Interviewer: The target is a metallopeptidase family protein from Geminicoccus: MDERGWFPPSADDIVRIGQEVLADLPEPFRSPLRDVPIIVQELAGDDLVREMQLENPYDLTGLYAGTPVGLQESREIGSQPDMIFLFRQAILAEWCETDVDFENLVRNVLIHEIAHHFGWSDEDIERVEFG

The starting nanobody, numbered sequentially rather than by an antibody scheme, is: QVQLVESGGGMVQPGGSLRLSCAASGFTFGDRSLSWVRRAPGKGPEWVSDISASGDTTYYADSVKGRFTISRDNAKNTLYLQMNSLKPEDTALYYCVKLTVLGGELFASWGQGTQVTVSS

A model of the two together, with the target as the first chain:
């Protein structure tokens, strides 16, 4: 019975953790992320790794994907929301290499990607993480 | 220029089936992983399924596992979603989605979507 609680976190566990992280963000950081879905894949595809100029897919734990730029007249920007990708195998590998709580690891990956996308200051990140 | 055109939606009764297609152009289709995402009325986007570039690896949201099957035909530049045992909660606008890297930033390319309505 107790051994079943030792199974590695599933993709659905990561989605749940990520959704809880987004819901718990303080304002003004929470509202822009209200409709941004979290997509969990096992590992970044070779196409993405090559385009991001990474050495291997395990270097990529998460990414924030914005709306395409340059299609102003043919598309309405507000109709295609942003997306957040998390890569389960890369996250699990980092978890195995460190002594970090799994939920905190997922949180840190998410906050890092969101902060990069929105250009959050170090002060903003501290407020989100410790505030 | 990336173009994604979804089709195959329609009205169907609960328990029915539909097959969605996404015709792709403007990029090397066989090199790209692809996703289905849906948006139900009054709700935010929900991830449905992913498929690797080769088609060998697939993933599904728990809500659709065992009922939906993602596939691709790289010779025809087409992504598919076979939807079986449809439920009213599957009613949504379904989009195929591709990631695009531009200037070191990541963007999602979406099609116009195809409507699936499961009722009465």
């Amino acid at each position: 019975m107790d051994e079943r609680g030792w199974f590695p976190p599933s993709a659905d566990d990561i989605v749940r953790i990520g959704q809880e992280v987004l819901a718990d963000l303080p304002e003004p950081f929470r509202s822009p992320l209200r409709d941004v879905p979290i997509i969990v894949q096992e590992l970044a595809g070779d196409d993405l790794v090559r385009e991001m100029q990474l050495e291997n897919p395990y270097d990529l734990t998460g990414l924030y994907a914005g709306t395409p730029v340059g299609l102003q007249e043919s598309r309405e920007i507000g109709s295609q929301p942003d997306m957040i990708f998390l890569f389960r195998q890369a996250i699990l590998a980092e978890w195995c290499e460190t002594d970090v709580d799994f939920e905190n690891l997922v949180r840190n990956v998410l906050i890092h990607e969101i902060a990069h996308h929105f250009g959050w200051s170090d002060e903003d990140i501290e407020r989100v993480e410790f505030g | 220029q990336v173009q994604l055109v979804e089709s195959g939606g329609g009205m169907v009764q609960p328990g029915g089936s539909l097959r969605l297609s996404c015709a792709a152009s403007g990029f090397t289709f066989g090199d790209r992983s692809l996703s289905w995402v849906r948006r139900a009325p009054g709700k935010g986007p929900e991830w449905v399924s992913d498929i690797s570039a080769s088609g060998d690896t697939t993933y599904y949201a728990d809500s659709v596992k065992g009922r939906f099957t993602i596939s691709r035909d790289n010779a025809k530049n087409t992504l598919y979603l076979q939807m079986n045992s449809l439920k009213p909660e599957d009613t949504a606008l379904y989009y195929c989605v591709k990631l695009t890297v531009l200037g070191g930033e990541l963007f999602a390319s979406w099609g116009q979507g195809t409507q699936v309505t499961v009722s009465s």

Designer: Every structure and every effect on binding here is a computational prediction, not a measurement.

Interviewer: What does L99Y do in the binder's CDR3?

Designer: L99 rests against F85 in a target strand. With tyrosine the variant ranks worse, and no reliable placement of the binder emerges. The larger, more polar ring probably fits poorly there.

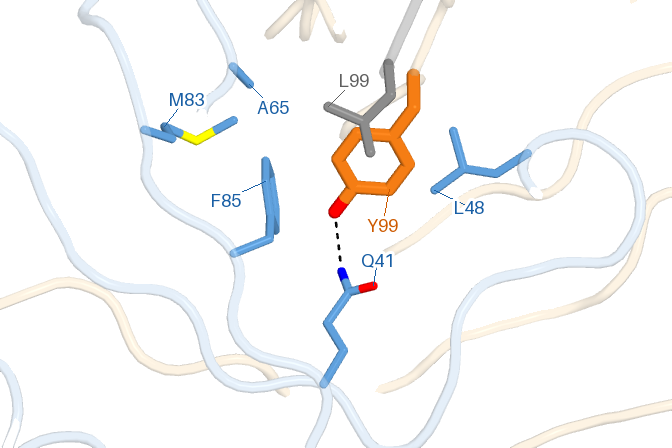
L99Y, with the old side chain gray, the new one orange, and target residues including L48, M83 and F85 blue. Throughout, dashed lines are the polar contacts of just the one model drawn; the text follows the consensus of the predictions, so the two can differ.

Interviewer: And Y59N, in CDR2?

Designer: Y59 lies against the target's loop residue E42. The ranking is about the same. Asparagine still reaches E42, so the ring seems dispensable, but the edit is not kept.

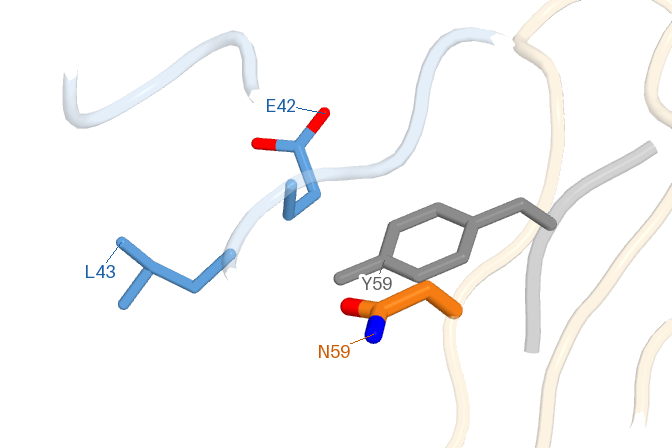
Y59N beside target E42 and L43.

Interviewer: What about L106A, in CDR3?

Designer: L106 touches L63 and A65 on a target strand and forms a backbone-to-backbone hydrogen bond with target G66. This variant ranks far better and becomes the best design so far. Alanine keeps all those contacts, so they alone don't explain the gain. Leucine may be too bulky where the two backbones meet.

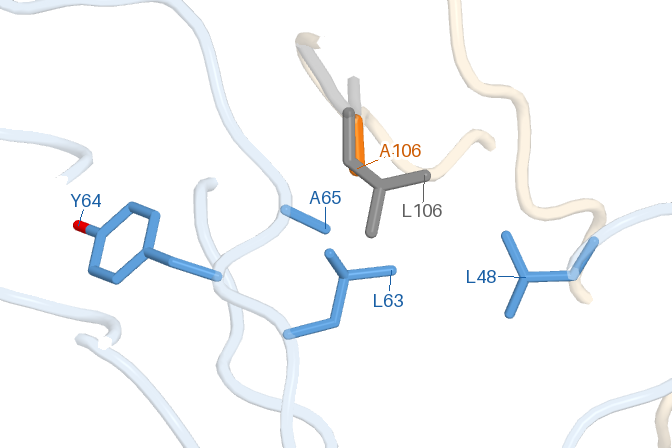
L106A with target L48, L63, Y64 and A65.

Interviewer: On that design, how do A53S and A106V fare together?

Designer: A53, in CDR2, has no stable contact with the target, while A106 has the strand contacts just described. The pair ranks better, and both edits carry forward. S53 hydrogen-bonds to the target's helix residue D46, through backbone and side chain. V106 keeps alanine's contacts and adds target L48, though binder V101 loses target M52. Either the polar bonds or the extra hydrophobic contact could be responsible.

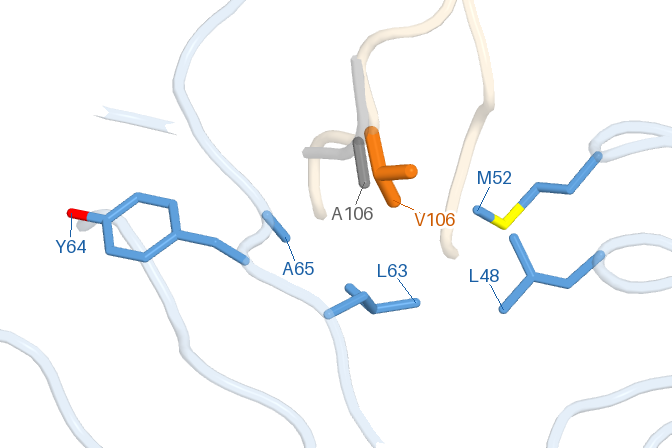
A106V among target L48, M52, L63, Y64 and A65.

Interviewer: What happens with V106L, now that S53 is present?

Designer: V106 sits against target L48, L63 and A65 and bonds to G66. Leucine ranks far worse, so valine stays. The strand contacts survive, but L48 is lost. Alanine also lacks that contact and outranks leucine, so excess length is the likelier problem.

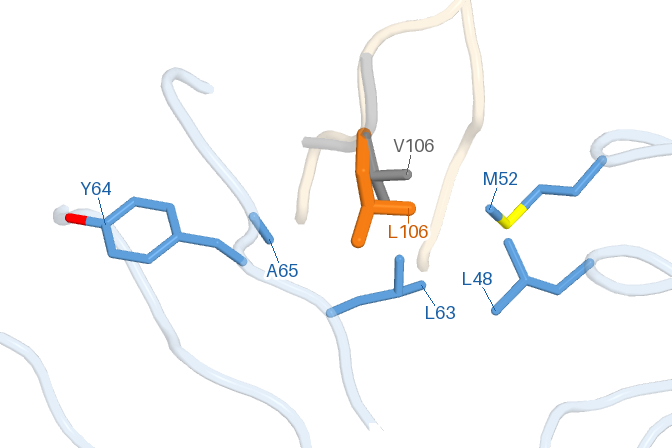
V106L among target L48, M52, L63, Y64 and A65.

Interviewer: How about R32K with F107G?

Designer: R32, in CDR1, forms salt bridges with the target's helix residues D47 and E51, close to its positively charged R50. F107, in CDR3, covers target G66, T67 and P68. Together the edits rank about level with the best design so far, and neither is kept. Lysine still touches D47 but bridges only to E51, and it avoids R50. Glycine just grazes A65, G66 and P68. Reduced repulsion might offset the lost contacts, but the effects can't be separated.

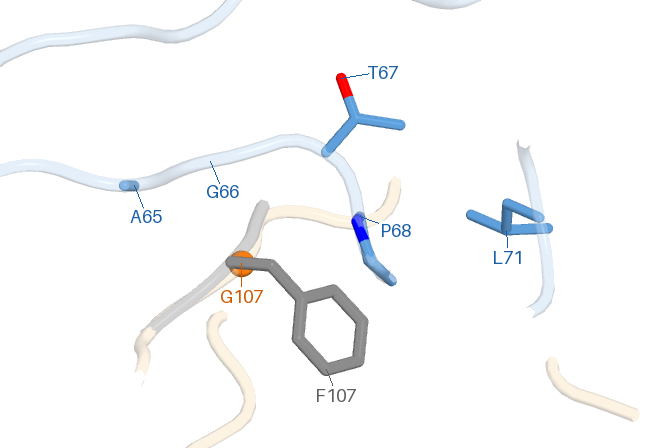
F107G with target G66, T67, P68 and their neighbors.

Interviewer: What does S52T do in CDR2?

Designer: S52 only brushes target D46. The ranking hardly moves, and serine stays. Threonine makes the same marginal contact, so its extra methyl apparently adds little.

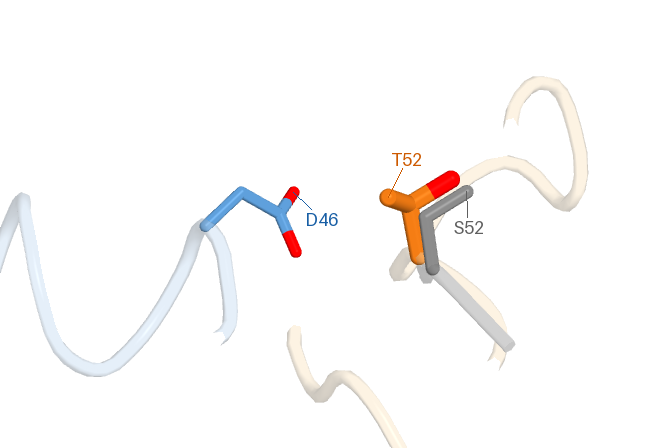
S52T beside target D46.

Interviewer: And V106P?

Designer: Valine combines the backbone bond to target G66 with hydrophobic contacts to L48, L63 and A65. Proline ranks worse and is dropped. It retains all but L48, yet the binder shifts. Binder V97 and L99 gain target M83 and L48 respectively, but R32 no longer rests against target D47, and S33 loses its hydrogen bonds to it. Binder D62 also approaches the like-charged target D12. The rigid ring may reposition the binder at CDR1's expense.

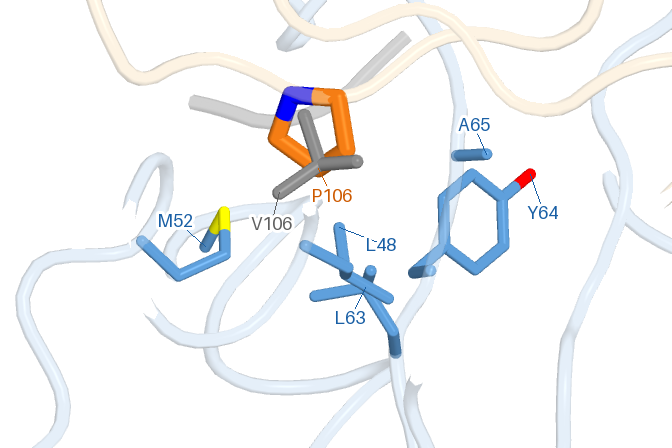
V106P among target L48, M52, L63, Y64 and A65.

Interviewer: What about the neighboring edit, F107P?

Designer: F107 spreads over target G66, T67 and P68. The variant ranks worse, so phenylalanine remains. Proline only skims G66, although binder V101 gains target M52 and binder E105 gains P68. Since glycine is tolerated here, at least alongside R32K, proline's backbone constraint is a likelier cause than loss of the aromatic ring.

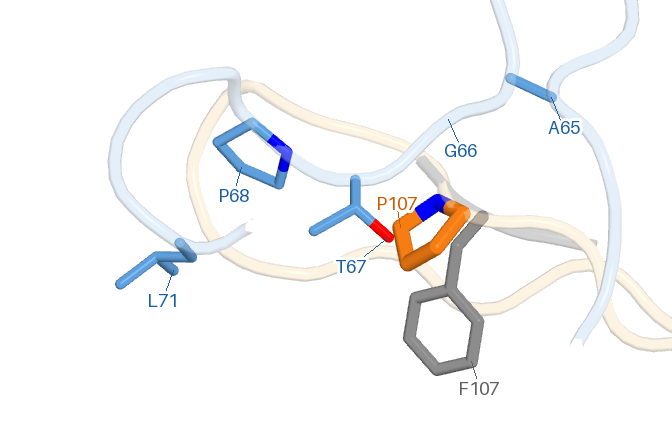
F107P with target G66, T67, P68 and their neighbors.

Interviewer: How does V106T compare?

Designer: Valine's side chain meets target L48, L63 and A65. Threonine ranks about the same and does not replace it. Of those three it keeps only L63, along with the G66 backbone bond, while binder Q112 picks up target I77. Threonine is polar but shaped like valine, which suggests that compactness matters more here than hydrophobicity.

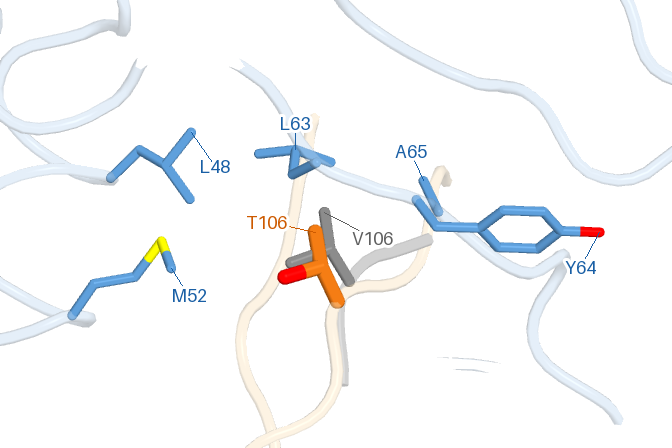
V106T among target L48, M52, L63, Y64 and A65.

Interviewer: And S52V?

Designer: Serine has just its glancing contact with target D46. There is no real change in rank, and the edit is left out. Valine sits more fully against D46, but a nonpolar group probably gains little from an aspartate.

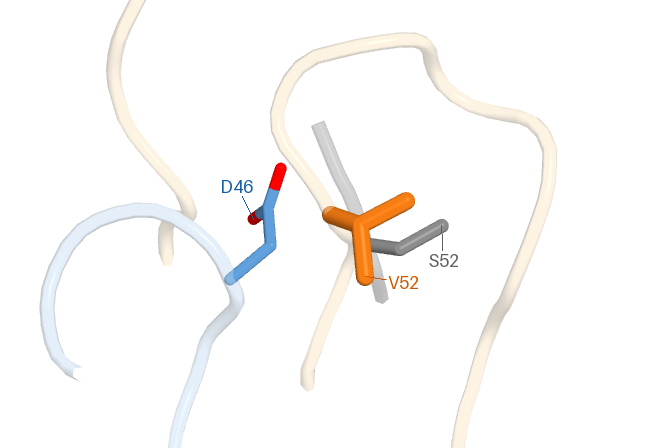
S52V beside target D46.

Interviewer: What comes of L99P?

Designer: L99 leans on target F85. Proline ranks worse, and leucine is retained. P99 touches both F85 and L48, but the binder moves. Its S33 trades hydrogen bonds to target D47 for one to the L43 backbone. In the framework, W47 exchanges target Q41 for A11, and P45 gains target P81. Proline may distort the base of CDR3, with the new contacts failing to compensate.

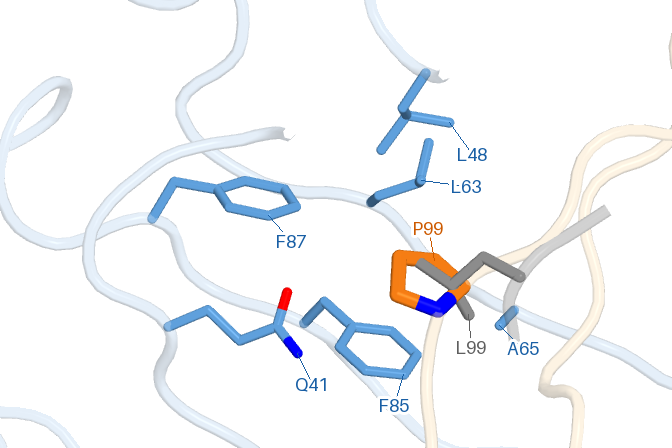
L99P with target residues including Q41, L48 and F85.

Interviewer: What about L102I, further along CDR3?

Designer: L102 makes no lasting contact with the target. The two designs rank about equally, so leucine stays. Isoleucine only just reaches target L71, suggesting a peripheral position.

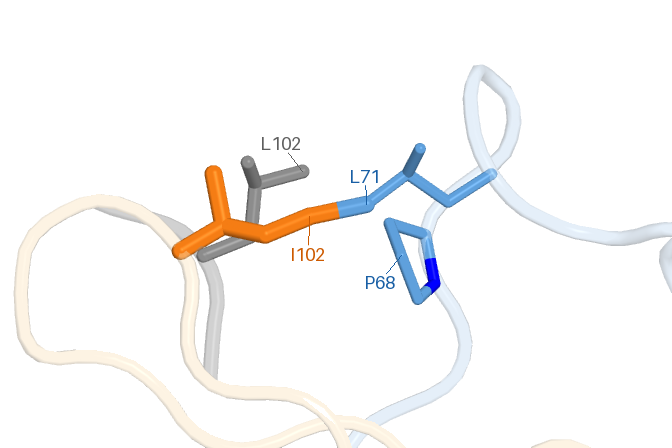
L102I near target P68 and L71.

Interviewer: How do S33R and D50L do together?

Designer: S33, in CDR1, hydrogen-bonds to target D47 through backbone and side chain. D50, in CDR2, hydrogen-bonds to the target's strand residue Q41. This variant ranks far worse and is discarded. It has no dependable predicted arrangement, so contacts can't say which edit is responsible. Both replace short hydrogen-bonding side chains with bulkier ones.

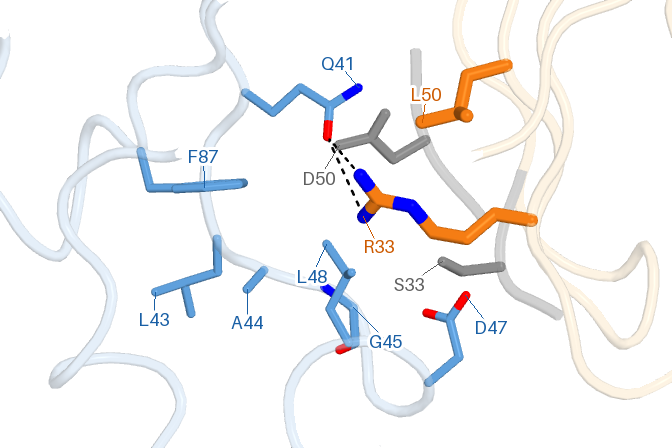
S33R and D50L with target residues including Q41, G45 and D47.

Interviewer: And F107Y?

Designer: Phenylalanine lies across target G66, T67 and P68. Tyrosine leaves the rank essentially unchanged and is not adopted. It covers the same residues, while binder V2 gains target L71. The hydroxyl appears to be tolerated without adding much.

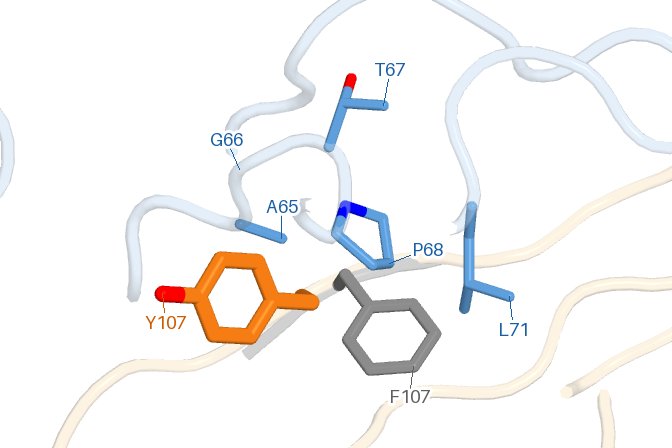
F107Y with target G66, T67, P68 and their neighbors.

Interviewer: What does D50L do alone?

Designer: D50 has that hydrogen bond to target Q41. The variant ranks better and becomes the best design so far. Leucine settles against the target's loop residue G45, as does binder S33, while binder S35 loses its own bond to Q41. A nonpolar side chain may suit the surface by glycine better than a partly buried charge. This also points to S33R, alone or in combination, as the trouble in the paired variant, perhaps because arginine cannot fit where serine meets D47.

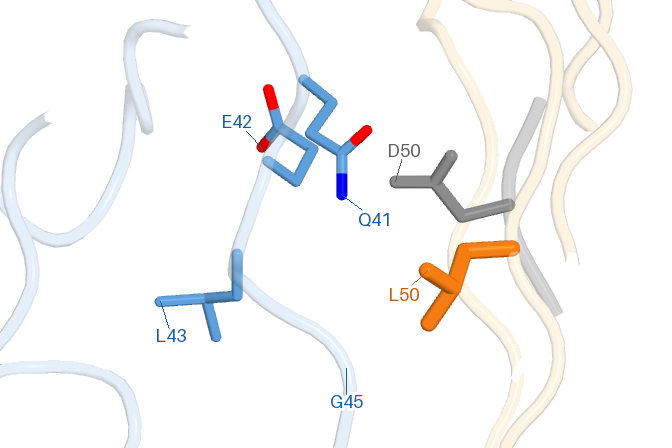
D50L with target Q41, E42, L43 and G45.

Interviewer: Which design is best overall?

Designer: The one carrying D50L, A53S and L106V relative to the start. It ranks far better than the starting design and has a confidently predicted interface: QVQLVESGGGMVQPGGSLRLSCAASGFTFGDRSLSWVRRAPGKGPEWVSLISSSGDTTYYADSVKGRFTISRDNAKNTLYLQMNSLKPEDTALYYCVKLTVLGGEVFASWGQGTQVTVSS

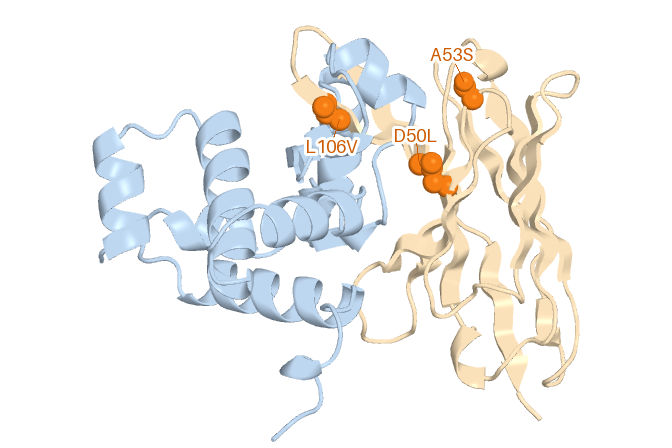
The final complex, with the target pale blue, the binder pale orange, and side chains that differ from the start as orange spheres.

Interviewer: What does this target want from a binder?

Designer: The predictions favor a CDR3 that lies along the target strand, with the backbones of binder 106 and 108 bonded to target G66. Position 106 does best with a compact side chain: valine, with threonine comparable and alanine also well ahead of leucine. Leucine is preferred at 99, against target F85.

At the target's acidic helix, they favor small hydrogen-bonding residues: binder S33 for D47 and possibly S53 for D46. Binder R32 supplies salt bridges there, and leucine beats aspartate at 50, beside target G45. Binder positions 52, 59 and 102 appear tolerant of the edits tried.

They disfavor leucine at 106, tyrosine at 99, probably arginine at 33, and proline at 99, 106 or 107.